Side-chain changes in a nanobody designed against a Bacillus group-specific protein

The target is a group-specific protein from Bacillus, or possibly one domain of it. The site is largely helical and mixes hydrophobic, polar and charged side chains. All structures and outcomes described here are predictions from a structural model, plausible but untested by experiment.

Target sequence: MPKKKIEDFLTDSEKEELIENYKCLREARTKREANHFGEVVNHLLNKAKKRIIEDAGIPDENAATIQTKRKALF

Starting nanobody (VHH, 116 residues): EVQLVESGGGLVQAGGSLRLSCAASGSVSNILTVGWYRQAPGKQRVVVASIFISGSLEYSNSVKGRFTISRDNAKNTVYLQMNSLKPEDTAVYYCWLFKFPFEEYWGQGTQVTVSS

The two are predicted to dock like this:
């Protein structure tokens, strides 16, 4: 069980940004808006996960990269 | 509260394939990301693949082109199709789910052993 949580790798400002953009995603009226807010949430989560990797000293072979592909929303 | 149950692990020869399943139950709304981590003996738990709420996919560099993550929302189940398996893929594979705002859930893990 990891001792540090993904939340620990976000600044207070980034947490606020994640929360606000998730709320906006839930209230989005268009696909374009939903895509925008979803990508902001994804970006923040990717930042935290990258910081976990760097903190743990994990080799590049286990590093992850995001593929911009067809959406799997729903 | 979310419960995650993995299945599909086992012993397989190098070059073989396995499909892991992770069934999620409980309060499965507001999920920001789901995915798979693995832990090899004596190593730290590391990400294998994940699906973000935006629909974007993430793969570790060591599994790109060999593993495919997918999900079936009707069944609340996430899959990891593992092809071209190598001995270095031997690990306990854990399902992981991150729920808004900052709730993490882990499965108990399923062992994957790849013999040469």
């Amino acid at each position: 069980m990891p001792k540090k949580k993904i939340e620990d790798f976000l600044t207070d400002s980034e947490k606020e940004e994640l929360i606000e953009n998730y709320k906006c995603l839930r209230e989005a009226r268009t696909k374009r808006e939903a895509n925008h807010f979803g990508e902001v949430v994804n970006h923040l989560l990717n930042k935290a996960k990258k910081r976990i990797i760097e903190d743990a000293g994990i080799p590049d072979e286990n590093a992850a990269t995001i593929q911009t592909k067809r959406k799997a929303l729903f | 509260e979310v419960q995650l149950v993995e299945s599909g692990g086992g012993l397989v020869q190098a070059g073989g394939s396995l499909r892991l399943s992770c069934a999620a139950s409980g309060s499965v709304s507001n999920i920001l990301t789901v995915g798979w981590y693995r832990q090899a003996p004596g190593k730290q738990r590391v990400v294998v693949a994940s699906i973000f709420i935006s629909g974007s996919l993430e793969y570790s560099n060591s599994v790109k082109g060999r593993f495919t993550i997918s999900r079936d929302n009707a069944k609340n189940t996430v899959y990891l199709q593992m092809n071209s398996l190598k001995p270095e893929d031997t690990a306990v594979y854990y399902c992981w789910l991150f729920k808004f705002p900052f709730e993490e859930y882990w499965g108990q893990g399923t062992q994957v052993t790849v013999s040469s």

Numbering is sequential along each chain and follows no antibody scheme. Changes always refer to the binder. Each variant is built on and compared with the baseline, the best design up to that point. The starting design has no reliably modelled position on the target.

(1) The first variant combines p.Ile53Leu and p.Glu58Ser in CDR2, where neither original residue has assignable contacts. It is predicted to destabilize the complex and is dropped. Its placement remains uncertain, so no contact explains the result.

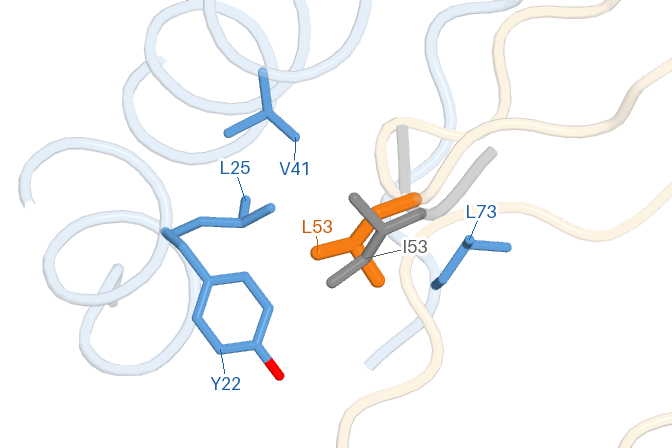
Close-up of p.Ile53Leu with target Tyr22, Leu25 and Val41, showing the old side chain in gray, the new one in orange and target residues in blue. These views use one predicted model apiece and draw its polar contacts as dashes; a bond that most other predictions lack is treated as absent in the text.

(2) In CDR3, p.Pro101Asp replaces a rigid residue of unknown contacts with an acidic one. Predicted affinity is lower, and proline stays. The binder still lacks a settled position, leaving the cause open.

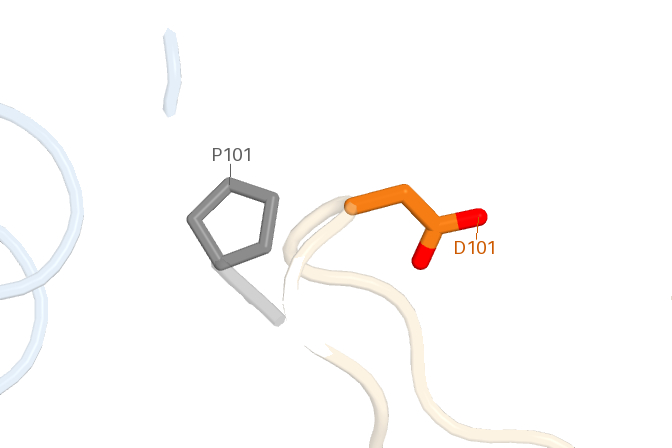
Close-up of p.Pro101Asp, the old binder overlaid on the new pose, with no target residue near enough to draw.

(3) Next, p.Tyr59Phe removes a CDR2 hydroxyl while p.Pro101Ser makes CDR3 more flexible; neither old residue has known partners. The pair is expected to hurt and is discarded. Without a dependable pose, no structural reason can be given.

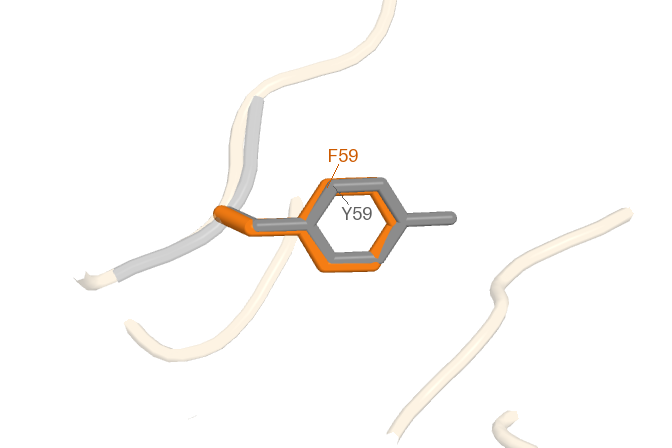
Close-up of p.Tyr59Phe, the old binder overlaid on the new pose, with no target residue within drawing range.

(4) This variant pairs p.Asn30Asp in CDR1 with p.Ser54Asn in CDR2, again at positions without defined contacts. The modelled interface improves, and both changes enter the baseline. A credible pose emerges: Asp30 rests against and hydrogen-bonds to target Tyr22 and forms a salt bridge with target Arg26, while Asn54 hydrogen-bonds to target Asn42. These polar links may fix the orientation, although the two changes cannot be credited separately.

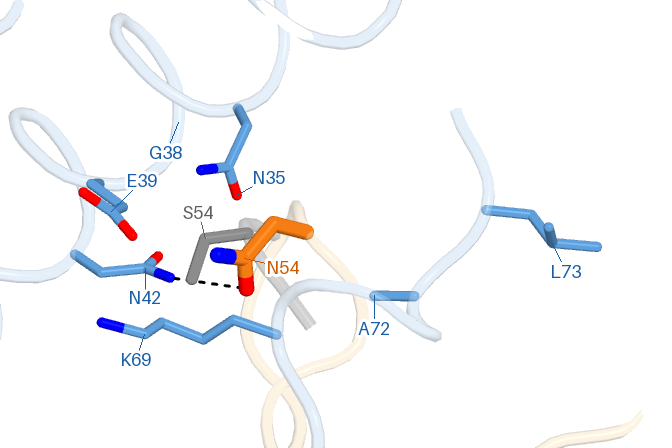
Close-up of p.Ser54Asn with target Asn35, Gly38, Glu39 and Asn42.

(5) The changes p.Pro101Phe and p.Phe102Tyr alter neighbors in CDR3. Pro101 only grazes target Leu18 and Ile19, whereas Phe102 lies against target Glu7, Lys15, Leu18 and Ile19. The variant is predicted to diminish binding and is set aside. Its pose becomes uncertain, perhaps because the loop loses rigidity or the added hydroxyl fits poorly.

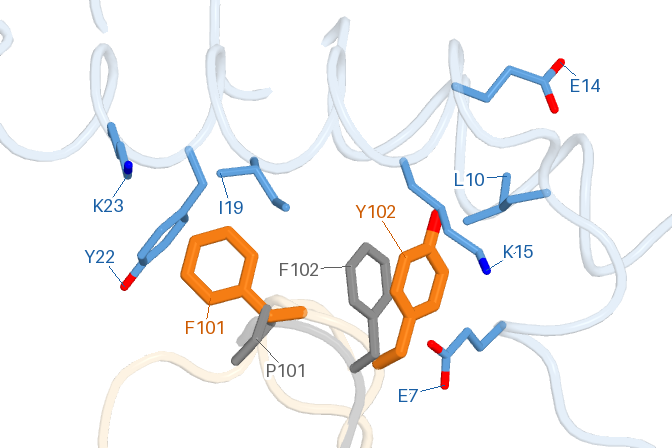
Close-up of p.Pro101Phe and p.Phe102Tyr overlaid on the earlier pose, with target Glu7, Lys15, Ile19 and Tyr22.

(6) Two CDR3 rings are replaced by p.Phe100Arg and p.Phe102Val. Phe100 contacts target Ile19 and Tyr22, and Phe102 covers the adjoining patch around target Leu18. Predicted affinity is far lower, so both rings stay. No reliable pose survives; a charged chain and a short branched one probably cover this hydrophobic surface poorly.

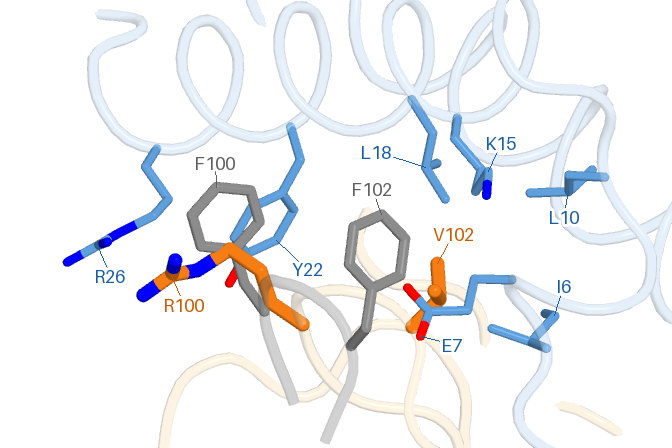
Close-up of p.Phe100Arg and p.Phe102Val with target Lys15, Leu18, Tyr22 and Arg26.

(7) In CDR2, p.Phe52Asp replaces a ring lying against target Asn42 and Asn46. The change is predicted to stabilize the complex greatly and is carried forward. Asp52 hydrogen-bonds to target Asn46 and forms a salt bridge with target Lys49. The binder shifts: its Leu32 meets target Leu45, Thr33 hydrogen-bonds to target Lys49, and framework Tyr37 reaches target Ile52. Binder Asn54 loses its bond to target Asn42, and Glu58 leaves target Lys49 and Ala64. Removing a bulky ring from this polar surface may matter as much as adding the charge.

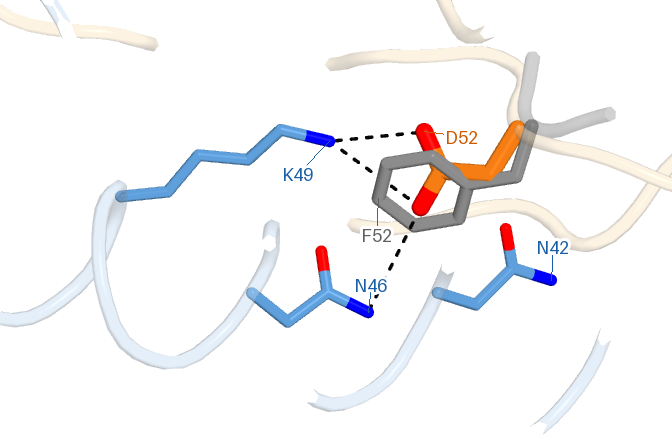
Close-up of p.Phe52Asp with target Asn42, Asn46 and Lys49.

(8) The change p.Ile53Lys affects a CDR2 residue that nestles among target Tyr22, Leu25, Gly38 and Val41, with its backbone hydrogen-bonded to target Asn42. The modelled interface deteriorates sharply, and isoleucine is retained. Lysine keeps only target Tyr22 and Leu25. As the pose moves, binder Val46 leaves target Ile53 and Asp52 loses its bond to target Asn46. This largely nonpolar recess probably disfavors a long, charged side chain.

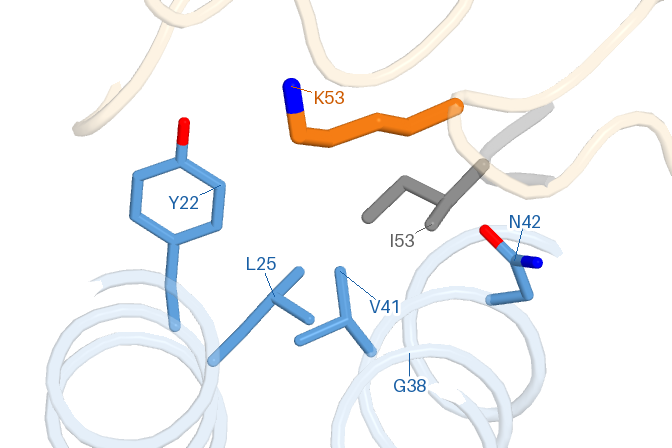
Close-up of p.Ile53Lys with target Tyr22, Leu25, Gly38, Val41 and Asn42.

(9) With p.Phe100Tyr, a hydroxyl is added to the CDR3 ring that now touches target Leu18, Ile19 and Tyr22. Predicted affinity is essentially unchanged, and the baseline stands. Tyr100 keeps target Ile19 and Tyr22 but not Leu18, suggesting that the shared ring provides the useful packing.

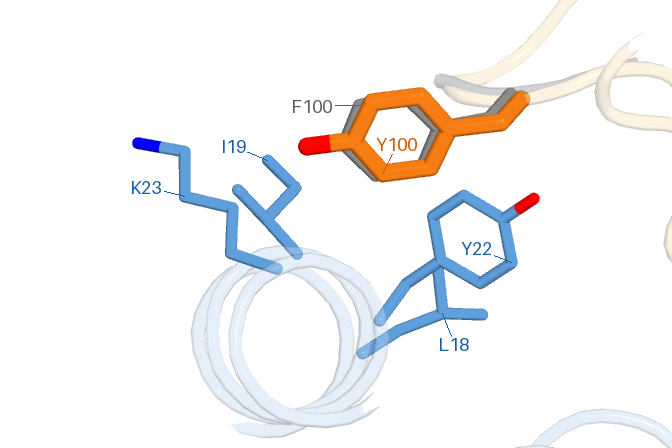
Close-up of p.Phe100Tyr with target Leu18, Ile19, Tyr22 and Lys23.

(10) Here p.Asp30Glu lengthens the acid that engages target Tyr22 and Arg26, and p.Asp52Pro replaces the one bound to target Asn46 and Lys49. Together they are expected to hurt badly and are rejected. Glu30 preserves the packing and salt bridge but not the hydrogen bond, and Pro52 simply rests on target Asn42. In the shifted pose, binder Glu58 gains a bond to target Asn42, but Thr33, Tyr37 and Gln44 lose target Lys49, Ile52 and Asp55, respectively. Either the longer acid or proline's backbone constraint could be responsible.

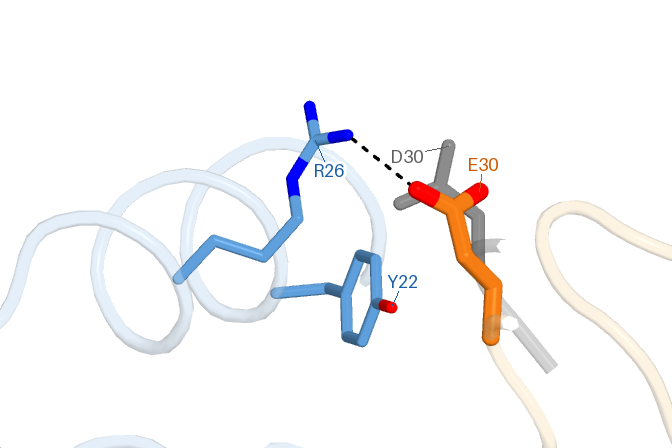
Close-up of p.Asp30Glu with target Tyr22 and Arg26.

(11) The pair p.Asp30Lys and p.Phe100Val reverses the charge facing target Arg26 and shrinks the residue on target Leu18, Ile19 and Tyr22. It is predicted to destabilize the complex severely and is not kept. The binder can no longer be placed with confidence, plausibly through charge repulsion, lost aromatic packing or both.

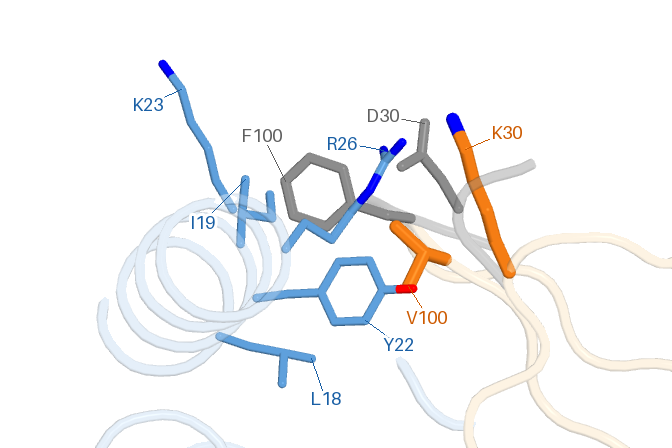
Close-up of p.Asp30Lys and p.Phe100Val with target Leu18, Ile19, Tyr22 and Arg26.

(12) In CDR1, p.Val28Ile enlarges a residue with no persistent target contact. The predicted effect is neutral, and valine stays. Ile28 likewise finds no steady partner. Binder Asp52 loses its hydrogen bond to target Asn46, which suggests that this bond is dispensable.

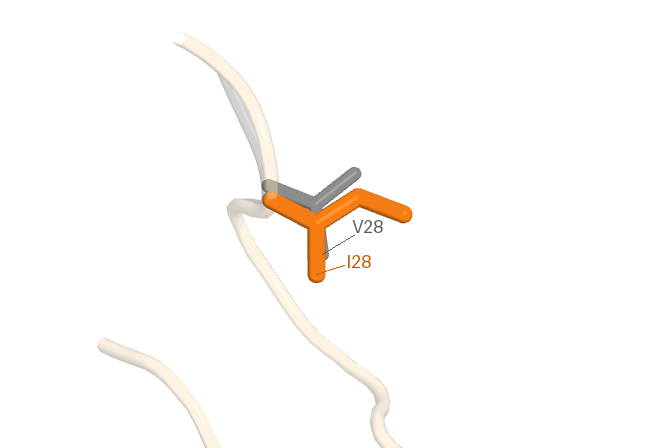
Close-up of p.Val28Ile, with no target residue close enough to draw.

(13) On its own, p.Phe102Gln puts a polar amide in place of the ring against target Glu7, Lys15, Leu18 and Ile19. The change is predicted to diminish binding greatly and is discarded. The pose loses definition, implicating Phe102 as an anchor that probably covers the target's aliphatic residues and the nonpolar stems of its charged ones.

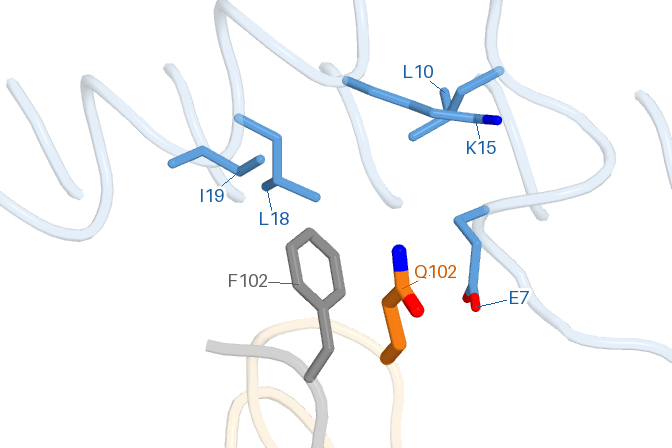
Close-up of p.Phe102Gln with target Glu7, Leu10, Lys15, Leu18 and Ile19.

(14) This variant combines p.Asp52Gly, removing the side chain that engages target Asn46 and Lys49, with p.Phe100Tyr, at the ring on target Leu18, Ile19 and Tyr22. It is predicted to boost binding and becomes the baseline. Gly52 just brushes target Asn42, and Tyr100 lies on target Ile19 and Tyr22. Binder Thr33 now packs against target Leu45 and Lys49, and Ser50 against Lys49. Since tyrosine alone is neutral in variant 9, glycine is the likelier cause, perhaps letting its neighbors settle closer.

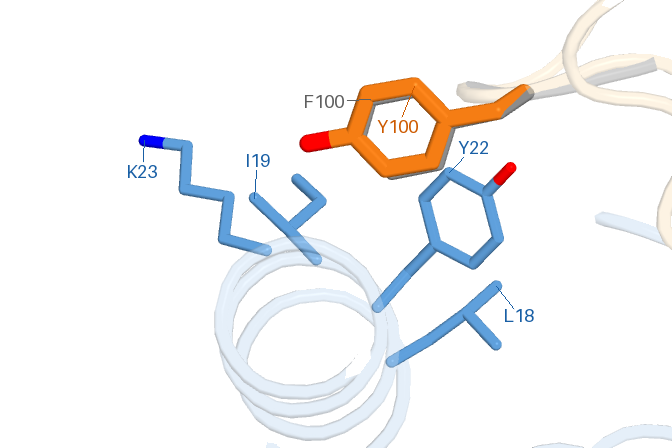
Close-up of p.Phe100Tyr with target Leu18, Ile19, Tyr22 and Lys23.

(15) The reversion p.Tyr100Phe removes the hydroxyl from the ring on target Ile19 and Tyr22. The modelled interface is about as good, so tyrosine remains. Phe100 holds the same partners and adds target Lys23. The two rings appear interchangeable, which supports attributing the preceding gain to Gly52.

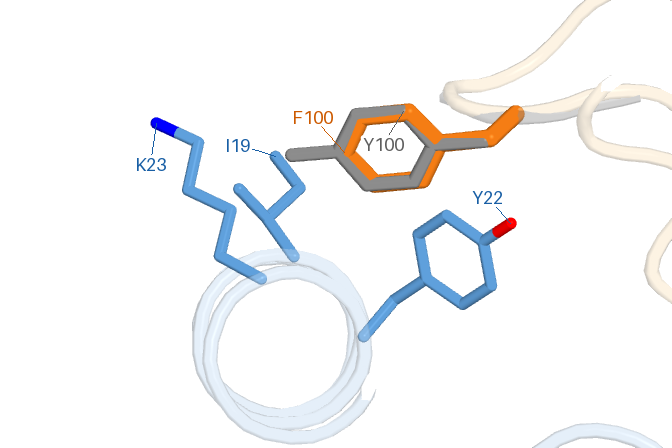
Close-up of p.Tyr100Phe with target Ile19, Tyr22 and Lys23.

(16) Two CDR2 serines are enlarged by p.Ser50Gln and p.Ser56Asn. Ser50 touches and hydrogen-bonds to target Lys49, while Ser56 makes marginal contact with target Asn42. Predicted affinity is much lower, and both serines stay. Gln50 hydrogen-bonds to target Asn46 and Lys49, Asn56 to target Asn42, and Asn54 to the backbone of target Asn35; binder Ile53 also gains target Tyr22. However, binder Thr33 loses its hold on target Leu45 and Lys49. The added bonds apparently cannot repay that loss of close fit.

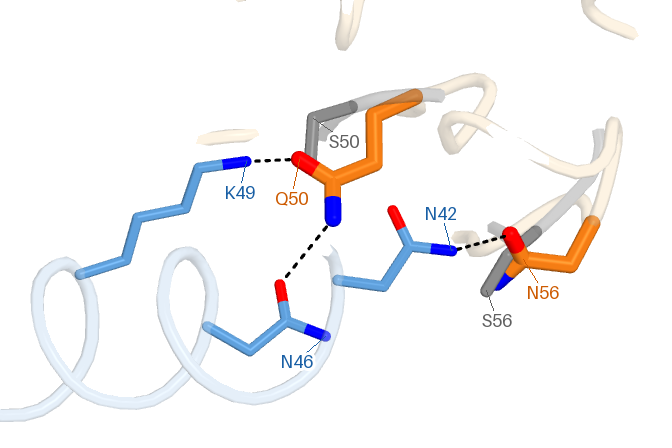
Close-up of p.Ser50Gln and p.Ser56Asn with target Asn42, Asn46 and Lys49.

(17) In CDR3, p.Tyr100Gln and p.Phe102Lys replace the rings spanning target Glu7, Lys15, Leu18, Ile19 and Tyr22. The modelled interface deteriorates greatly, and neither change is adopted. No trustworthy pose remains, consistent with a need for hydrophobic cover on this patch.

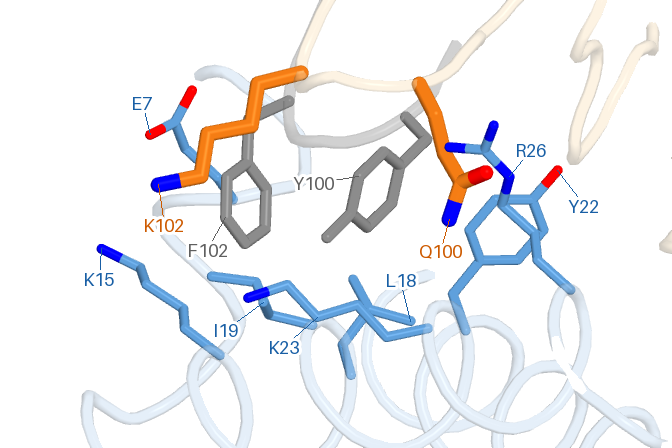
Close-up of p.Tyr100Gln and p.Phe102Lys overlaid on the earlier pose, with target Glu7, Lys15, Leu18, Ile19 and Tyr22.

(18) The single change p.Ser50Tyr puts a ring in place of the small CDR2 residue bonded to target Lys49. It is expected to hurt substantially and is dropped. The binder's placement becomes uncertain, probably because this tight spot has no room for bulk, as the result with glutamine also suggests.

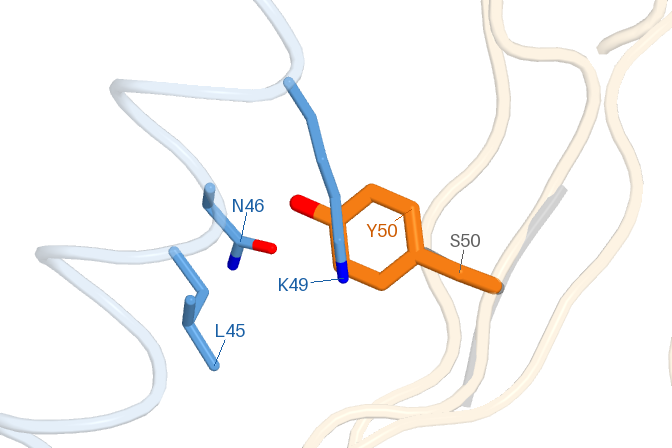
Close-up of p.Ser50Tyr overlaid on the earlier pose, with target Leu45, Asn46 and Lys49.

(19) In CDR1, p.Asp30Val and p.Thr33Leu make two polar residues hydrophobic. Asp30 engages target Tyr22 and Arg26; Thr33 contacts target Leu45 and hydrogen-bonds to target Lys49. The pair is predicted to destabilize the complex strongly and is rejected. Val30 still touches target Tyr22, and Leu33 target Leu45 and Lys49, but the hydrogen bonds and salt bridge vanish. Binder Tyr100 gains target Leu18, while Val46 leaves target Ile52 and Ile53, and Ser50 no longer packs on target Lys49. Nonpolar contact seemingly cannot replace the polar links, though each change's share is unknown.

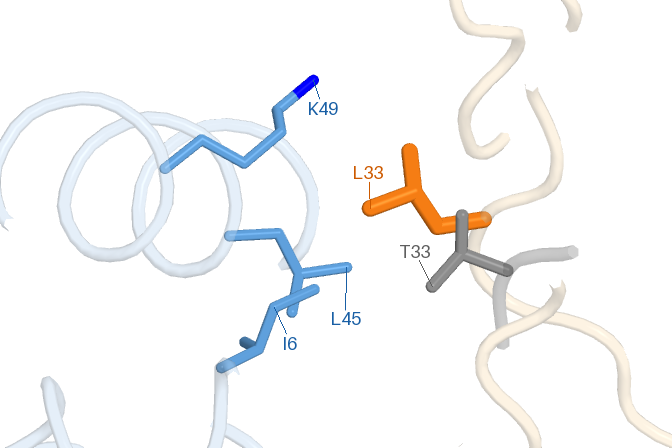
Close-up of p.Thr33Leu with target Ile6, Leu45 and Lys49.

The best design overall is variant 14, which differs from the start by p.Asn30Asp, p.Phe52Gly, p.Ser54Asn and p.Phe100Tyr. Its interface is confidently modelled, and its predicted affinity is far higher than that of the starting design.

Final sequence: EVQLVESGGGLVQAGGSLRLSCAASGSVSDILTVGWYRQAPGKQRVVVASIGINGSLEYSNSVKGRFTISRDNAKNTVYLQMNSLKPEDTAVYYCWLFKYPFEEYWGQGTQVTVSS

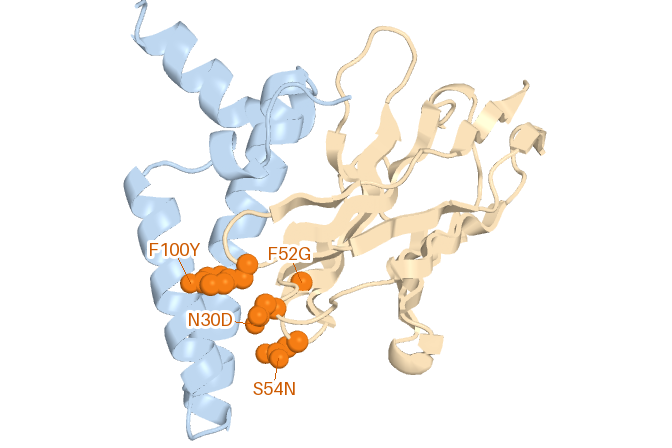
The whole final complex, with the target in pale blue, the binder in pale orange and side chains that differ from the start as orange spheres.

The predictions favor hydrophobic cover for the target surface around Leu18, Ile19 and Tyr22, supplied by phenylalanine at binder position 102 and phenylalanine or tyrosine at 100. Binder Ile53 suits the recess at target Leu25, Gly38 and Val41. Further modelled contacts, never varied directly, come from binder Leu32, Trp96 and Phe98 around target Ile6, Leu45 and Lys49, and from framework Tyr37, Val46 and Val47 on target Ile52 and Ile53.

Among polar contacts, the predictions favor binder Asp30 facing target Tyr22 and Arg26, and the small hydroxyl residues Thr33 and Ser50 beside target Lys49, although positions 30 and 33 are changed only alongside others. Position 52 does best as glycine, followed by aspartate. They disfavor bulk at binder positions 50 and 52, lysine at 53, loss of the CDR3 rings, and extra hydrogen bonds gained at the expense of close packing.